Fitting a minibinder to a charged and aromatic patch on a CHAP domain

A protein surface that mixes positive charges with aromatic rings poses a double problem. Its lysines and arginines are comfortable in water and need suitable partners if they are covered, while its rings offer greasy faces that a binder must match in shape. The site considered here, on a CHAP domain-containing protein from Actinoallomurus, has both features, and the binder is a 64-residue minibinder. All structures and effects on binding are computed estimates that experiments would have to confirm.

Target sequence: MNVLEIARSQKGIGERADGSSKYGAWLDDQPPKTSVYAEADWCGAFQLWVIAQGGALWTAAAGGLNKHFAEVQVWFDWMRTHDRISSQPKARRLVWYDWAGTPKGANHIGMVDHFKASAIWAWEGNHDDEVRLVKRSRDRQIMGYGEWWDHIAADELRAG

Starting binder: MTKQEKLIAAAEKFAKENPDVDDEYKEILEDIKESKGLTDEEVFSMAYFFKSMYGLDVEEELNQ

Predicted starting complex, target first:
């Protein structure tokens, strides 16, 4: 199943009544087990979950998943230092946002579904506490787009 | 016909044949109809959305 089809299948899923998320809880359960993501902001955990369900070998099967990528600035920095950030959208590329206007800070993430010159539509976790397809203007708040699917070995992601 | 025009025609036909398409379908189709100068890559990304969400498959036609 394509990762966009996987993301789409999650439309409308939100936080549980106790404030935890399915995606954060899933991330905690991945080796090595942790107890910090279930109740955390889950926009990054959602994208990690989607990629893992798409059968990417580096994310789930070997314990090579870099859980620190749930902190989306860490993920963005890894992608940038590995020359995986583009200024252009493409279907299935990740997209990072800096909402506060902080010059250092990716604080939200999506996966591009489709796009045009002035806007993208991206699948986002934790958008108003649920998974949604969200239209976003292509402006300064977009930090860049990252290709996750090619040529990323599990060792490279663990080092991230 | 441009690839954009082909997509619009197919999506309008599908909506006539499937009058219960949701508001998201209609909103995105209207956005495409109002957009000027969509590139082929932009149109292909939109066609994939319609294929994946609604089963409208025009990608082969657009590649001709």
């Amino acid at each position: 199943m394509n990762v966009l089809e996987i993301a789409r299948s999650q439309k409308g899923i939100g936080e549980r009544a106790d404030g935890s998320s399915k995606y954060g809880a899933w991330l905690d359960d991945q080796p090595p087990k942790t107890s910090v993501y279930a109740e955390a902001d889950w926009c990054g955990a959602f994208q990690l979950w989607v990629i893992a369900q798409g059968g990417a070998l580096w994310t789930a099967a070997a314990g090579g998943l870099n859980k620190h990528f749930a902190e989306v600035q860490v993920w963005f920095d890894w992608m940038r230092t590995h020359d995986r950030i583009s200024s252009q959208p493409k279907a299935r590329r990740l997209v990072w946002y800096d909402w506060a206007g902080t010059p250092k800070g990716a604080n939200h993430i999506g996966m591009v579904d489709h796009f045009k010159a002035s806007a993208i539509w991206a699948w986002e976790g934790n958008h108003d506490d649920e998974v949604r397809l969200v239209k976003r203007s292509r402006d300064r708040q977009i930090m860049g787009y990252g290709e996750w699917w090619d040529h990323i070995a599990a060792d490279e992601l663990r080092a991230g | 016909m441009t690839k954009q025009e082909k997509l619009i025609a197919a999506a309008e036909k599908f909506a006539k044949e499937n009058p219960d398409v949701d508001d998201e379908y209609k909103e995105i189709l209207e956005d495409i109809k109002e957009s000027k100068g969509l590139t082929d890559e932009e149109v292909f990304s939109m066609a994939y959305f319609f294929k994946s969400m609604y089963g409208l498959d025009v990608e082969e036609e657009l590649n001709q």

The binder meets the target mainly through its second and third helices and the loop between them. The second helix brings acidic side chains to the target's Lys11, Lys116 and Lys135. The third lies across the target's strand residues His114 and Phe115 and reaches Arg8 on a target helix. Each step makes one or more swaps in the binder and is compared with the running best, initially the starting design.

The first step puts alanine in place of Ser35, and the design ranks far worse. This loop serine hydrogen bonds to the target's Lys116, which alanine, lacking a hydroxyl, only grazes. Binder Ile28 gains contact with the target's Trp121, but binder Leu38 leaves Lys116 and binder Ser45 loses its hydrogen bond to the target's Phe115 backbone. In this setting, the serine seems to steady its neighbours.

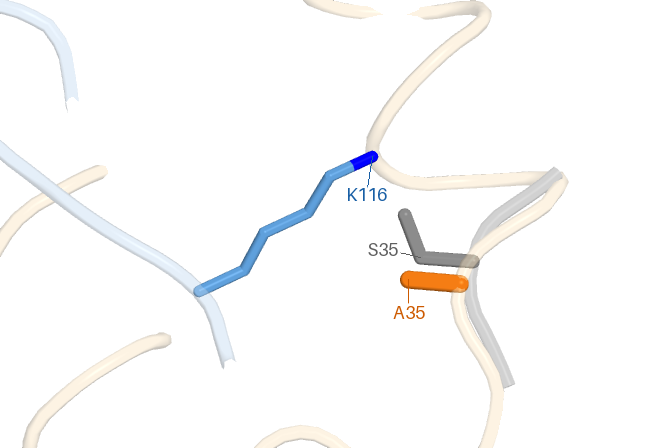
Alanine in place of Ser35 near Lys116, with the old side chain gray, the new one orange and target residues blue. In every panel, a dashed line is a polar contact in that particular model; the text counts only contacts that most of the models share.

With phenylalanine in place of Glu42, the design ranks far worse. The glutamate, on the third helix, rests against the target's Phe115 and Lys116 and hydrogen bonds to the backbone of Ala117. A phenyl ring cannot make that bond, which may be why the variant cannot be placed reliably on the target.

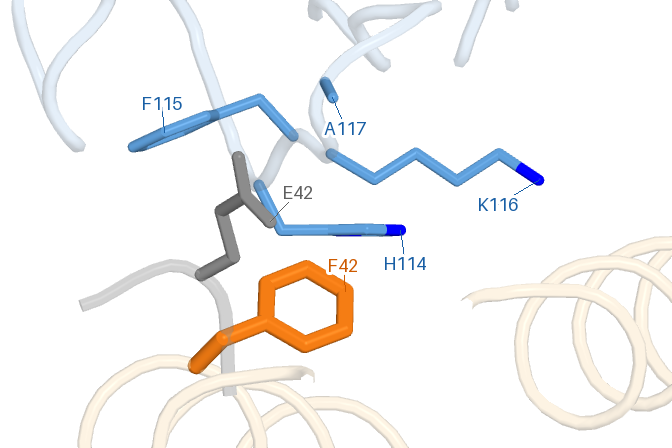
Phenylalanine in place of Glu42, with the target's His114, Phe115, Lys116 and Ala117.

Arginine in place of Glu24, together with serine in place of Met46, ranks far worse. Glu24 forms a salt bridge with the target's Lys11, and Met46 lies against the target's His114. The variant has no dependable binding arrangement. Either like-charge repulsion or the loss of nonpolar bulk could be responsible.

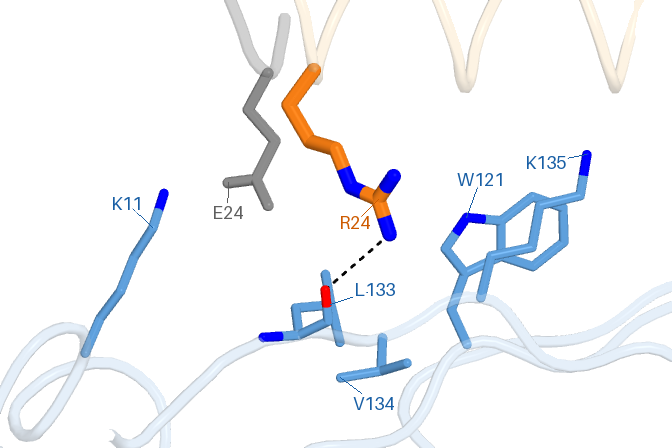
Arginine in place of Glu24, with target residues including Lys11, Leu133 and Lys135.

The next step puts valine in place of Glu41, threonine in place of Ser45 and glutamine in place of Ser52, and it ranks worse. Originally these third-helix positions meet the target's Phe115, His114 and Arg8. Now the binder sits differently, with Val41 against the target's Val36 and Tyr37, Thr45 brushing Glu71 and Val74, and Gln52 just reaching Ala159. The relocation suggests that the original fit is disturbed, without showing which swap disturbs it.

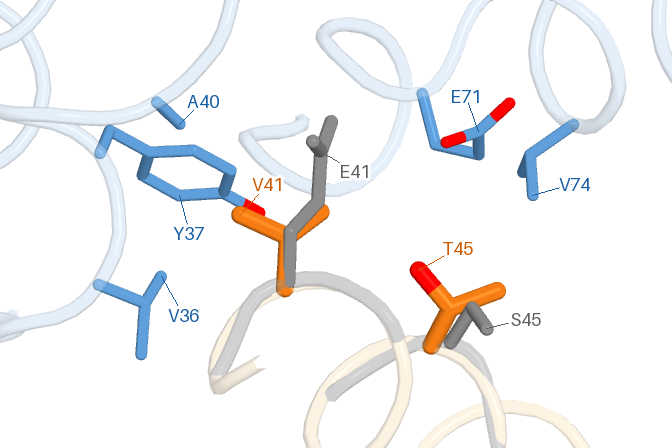
Valine in place of Glu41 and threonine in place of Ser45 near the target's Val36, Tyr37, Glu71 and Val74, with the old binder laid onto the new pose.

Threonine in place of Ile28 and aspartate in place of Tyr48 give a design that ranks better. Position 28, on the second helix, touches the target only lightly before and after. On the third helix, Tyr48 gives up hydrogen bonds to the target's Asn2 and Glu5, and the aspartate forms a salt bridge with the target's Arg8. Binder Met53 also gains contact with the target's Trp123. The new charge pair is a plausible cause, though neither swap is tested alone. Both are carried forward in the new running best.

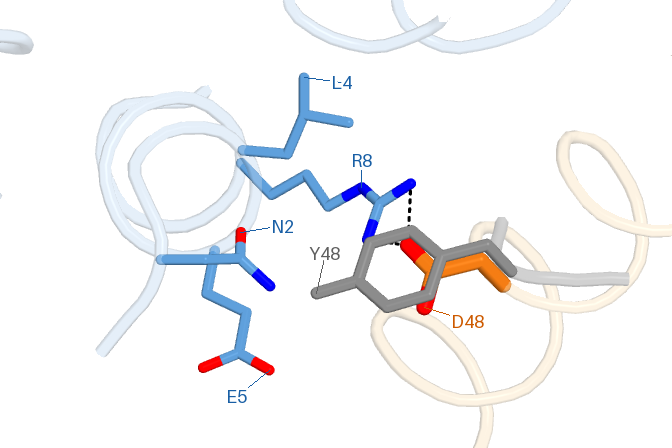
Aspartate in place of Tyr48, with the target's Asn2, Leu4, Glu5 and Arg8.

Glycine in place of Lys36 and alanine in place of Gly37 leave the ranking about the same. Neither loop position keeps a lasting contact with the target in either design, consistent with the small effect. The swaps are not kept.

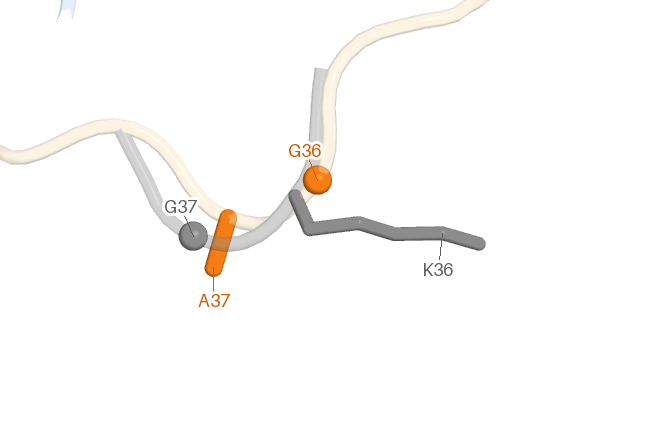
Glycine in place of Lys36 and alanine in place of Gly37, with no target residue close enough to be drawn.

Valine in place of Glu41 and glutamine in place of Ser52, now without the swap at 45, rank far worse. Valine still lies against the target's Phe115, and binder Glu24 gains contact with the target's Leu133. However, Ser52 in the running best hydrogen bonds to the target's Arg8, whereas glutamine only skims Asn2, Leu4, Glu5 and Arg92. The longer side chain may fit poorly beside the arginine, although valine could share the blame.

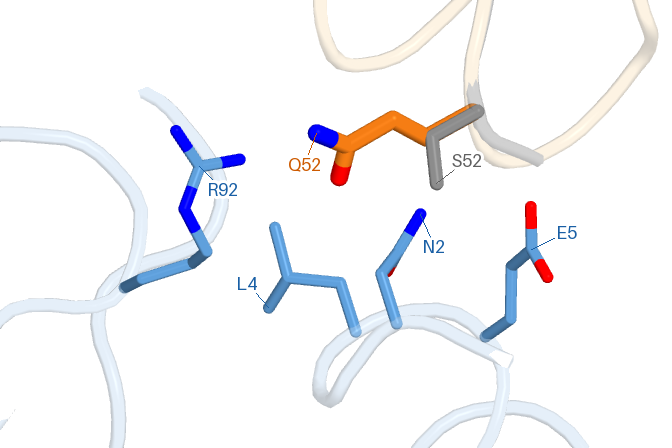
Glutamine in place of Ser52 near the target's Asn2, Leu4, Glu5 and Arg92, with the old binder laid onto the new pose.

A step with leucine in place of Glu24, aspartate in place of Ser35 and glutamate in place of Phe49 ranks far worse. No trustworthy complex emerges. The swaps remove the salt bridge to the target's Lys11, alter a hydrogen-bond partner of Lys116, and put a charge where a third-helix ring covered the target's Asp113, His114 and Leu133. An acid beside an aspartate and a leucine is probably costly, but its share is unknown.

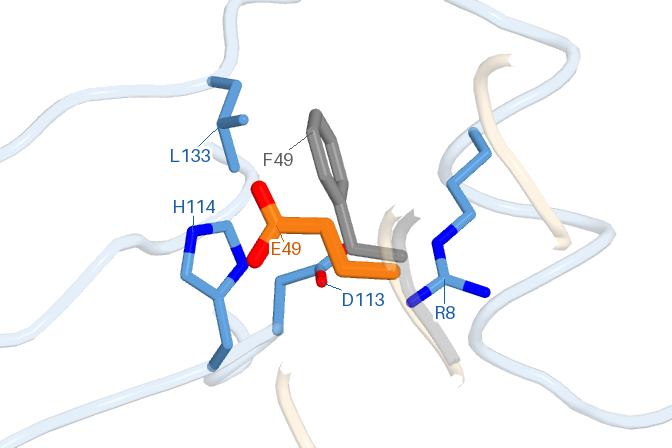
Glutamate in place of Phe49 near the target's Arg8, Asp113, His114 and Leu133, with the variant laid onto the earlier design's pose.

With phenylalanine in place of Leu38 and glycine in place of Met53, the design ranks far worse. Leu38 leans on the target's Lys116 from the loop, and Met53 spans the target's Arg8 and Trp123. Glycine removes that cover and can loosen a helix, while the ring may crowd the loop. The variant's placement is too uncertain to tell.

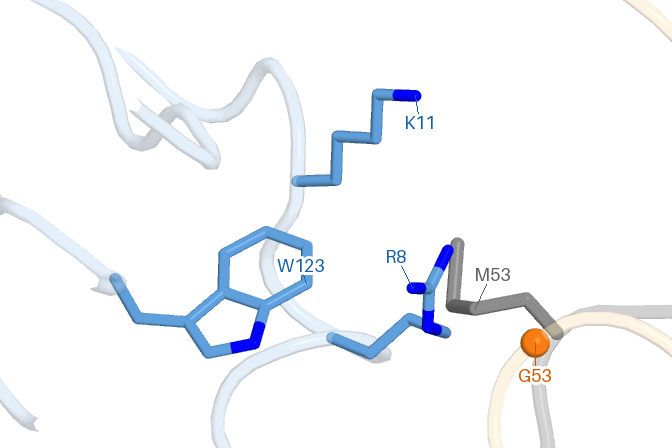
Glycine in place of Met53, with the target's Arg8, Lys11 and Trp123.

Aspartate in place of Glu41, paired with tryptophan in place of Asp48, ranks far worse. The first swap shortens a side chain that rests on the target's Phe115, and the second replaces the acidic partner of the target's Arg8 with a bulky neutral ring. No convincing complex is predicted, which fits a role for that salt bridge without proving it.

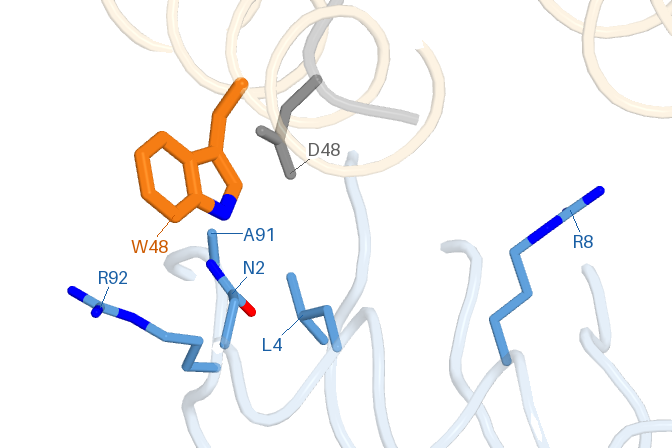
Tryptophan in place of Asp48, with target residues including Leu4, Arg8 and Arg92.

Glycine in place of Ser52 ranks better. The serine's hydrogen bond to the target's Arg8 disappears and only a faint contact remains, while binder Glu24 gains contact with the target's Leu133. The contacts do not readily explain the gain. Room beside the arginine may matter more than the hydrogen bond, which would also fit the results with glutamine here. Gly52 joins the running best.

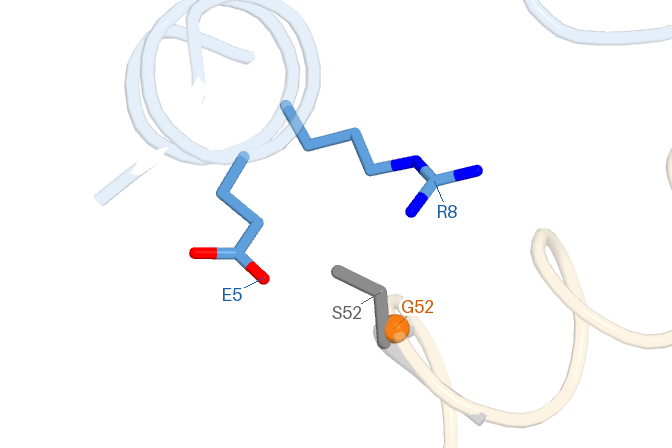
Glycine in place of Ser52, with the target's Glu5 and Arg8.

When glutamate stands in place of Asp31, the design ranks about the same. Either acid reaches from the second helix to form salt bridges with the target's Lys116 and Lys135 and lie against Trp121. The flexible lysines presumably absorb the extra length. Asp31 stays.

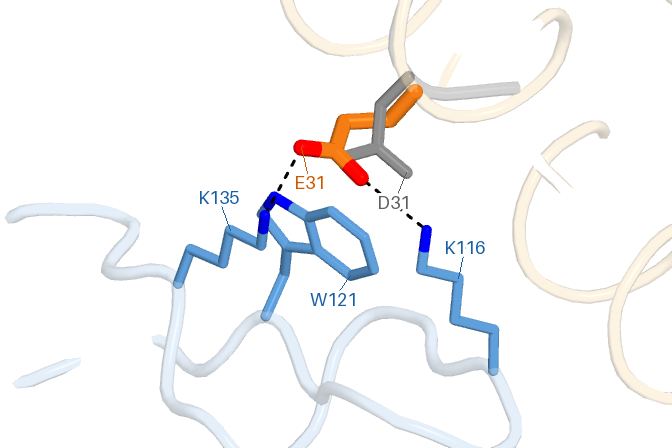
Glutamate in place of Asp31, with the target's Lys116, Trp121 and Lys135.

The combination of phenylalanine in place of Glu24, glutamine in place of Leu38 and methionine in place of Phe49 ranks far worse. Phe24 meets the target's Trp121 and Leu133, but the salt bridges to the target's Lys11 from binder Glu24 and nearby Asp22 both vanish. Gln38 hardly reaches the target's Lys116, and Met49 keeps the target's Asp113 and His114 but loses Leu133. New contacts from binder Met46 to the target's Lys116 and Trp121 apparently do not compensate.

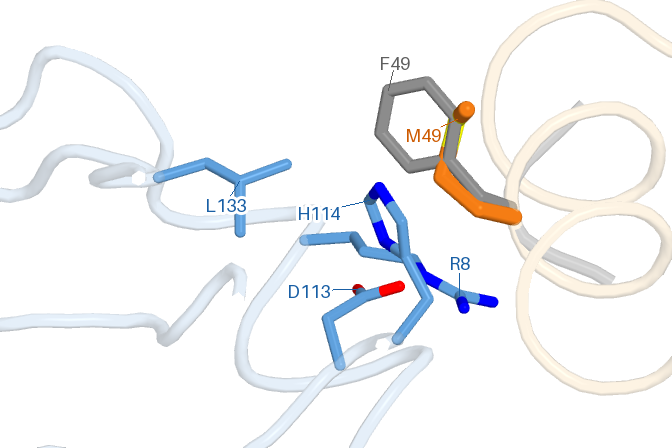
Methionine in place of Phe49, with the target's Arg8, Asp113, His114 and Leu133.

Alanine in place of Glu41, tryptophan in place of Phe49 and phenylalanine in place of Met53 together rank far worse. Trp49 keeps the old ring's partners, and Phe53 adds the target's Lys11 to Arg8 and Trp123. Meanwhile Ala41 scarcely touches the target's Phe115, binder Asp22 loses its salt bridge to Lys11, and binder Glu24 leaves the target's Leu133. The cost could lie in crowding by the rings or in the shortened side chain at 41.

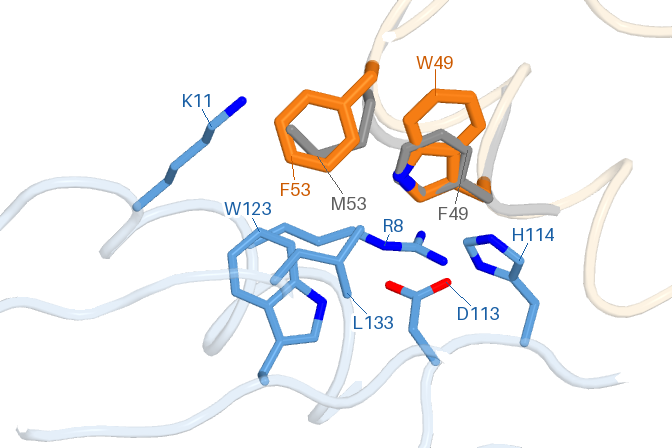
Tryptophan in place of Phe49 and phenylalanine in place of Met53, with target residues including Arg8, Lys11, His114, Trp123 and Leu133.

Leucine in place of Glu42 ranks far worse. Like phenylalanine earlier, it leaves the binder without a reliable position. Both could offer nonpolar contact to the target's Phe115 and Lys116, but neither can hydrogen bond to the Ala117 backbone or complement the lysine's charge. The glutamate's acidic tip therefore appears important.

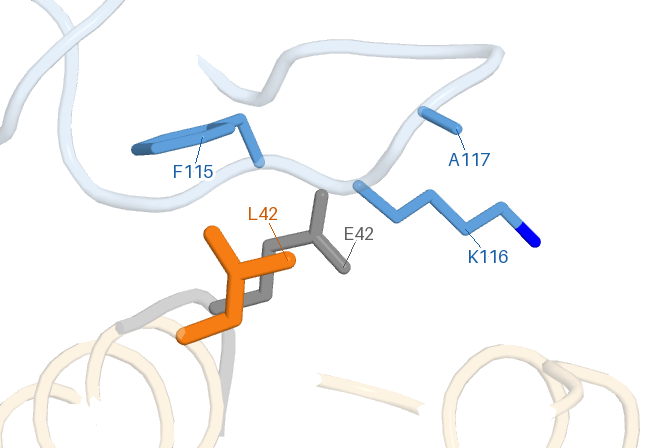
Leucine in place of Glu42, with the target's Phe115, Lys116 and Ala117.

With alanine in place of Ser35, phenylalanine in place of Met46 and tyrosine in place of Phe49, the design ranks better. Where methionine met only the target's His114, Phe46 also reaches Phe115 and Trp121. Tyr49 keeps the contacts with the target's Asp113, His114 and Leu133. Ala35 again gives up the hydrogen bond to the target's Lys116, but the backbone of binder Asp31 now makes one. Binder Asp22, Glu24 and Leu38 lose contact with the target's Lys11, Leu133 and Lys116, respectively. Broader aromatic contact may outweigh these losses, though no swap is isolated. Alanine at 35 ranked far worse alone in the starting design, so its effect may depend on its surroundings. All three swaps are kept.

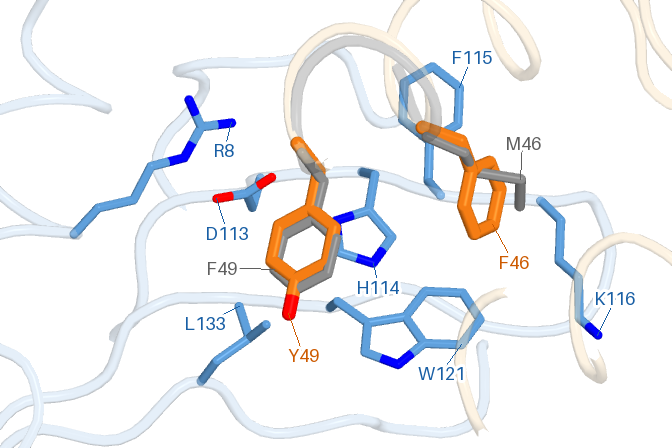
Tyrosine in place of Phe49 and phenylalanine in place of Met46, with target residues including Asp113, His114, Phe115, Trp121 and Leu133.

This design is the best overall. It carries Thr28, Ala35, Phe46, Asp48, Tyr49 and Gly52, ranks far better than the start, and has a confidently predicted interface.

Final binder: MTKQEKLIAAAEKFAKENPDVDDEYKETLEDIKEAKGLTDEEVFSFADYFKGMYGLDVEEELNQ

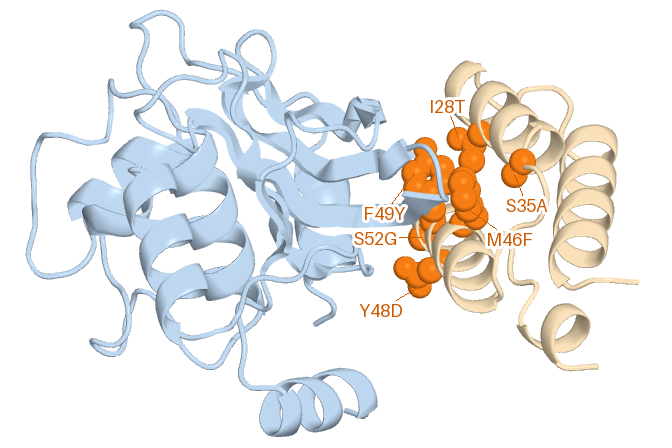
The whole final complex, with the target pale blue, the binder pale orange and the side chains that differ from the start as orange spheres.

For this target, the predictions favor an aromatic centre bordered by acids. At the centre, binder Phe46 and Tyr49 cover the target's His114 and its neighbours, while Met53 lies over the target's Arg8 and Trp123. Around them, the favored binder has glutamate at 24 for the target's Lys11, either acid at 31 for Lys116 and Lys135, and aspartate at 48 for Arg8. Binder Glu42 and Ser45 hydrogen bond to the target's backbone at Ala117 and Phe115, with binder Glu41 resting on the Phe115 side chain. Position 52 does best with glycine.

The clearest thing to avoid is a nonpolar residue at 42, followed by removing the hydroxyl at 35 with no accompanying change. With less certainty, because the swaps came in groups, the predictions also disfavor losing the acid at 24 or 48, shortening 41, lengthening 52, removing the side chain at 53, and putting a nonaromatic residue at 49.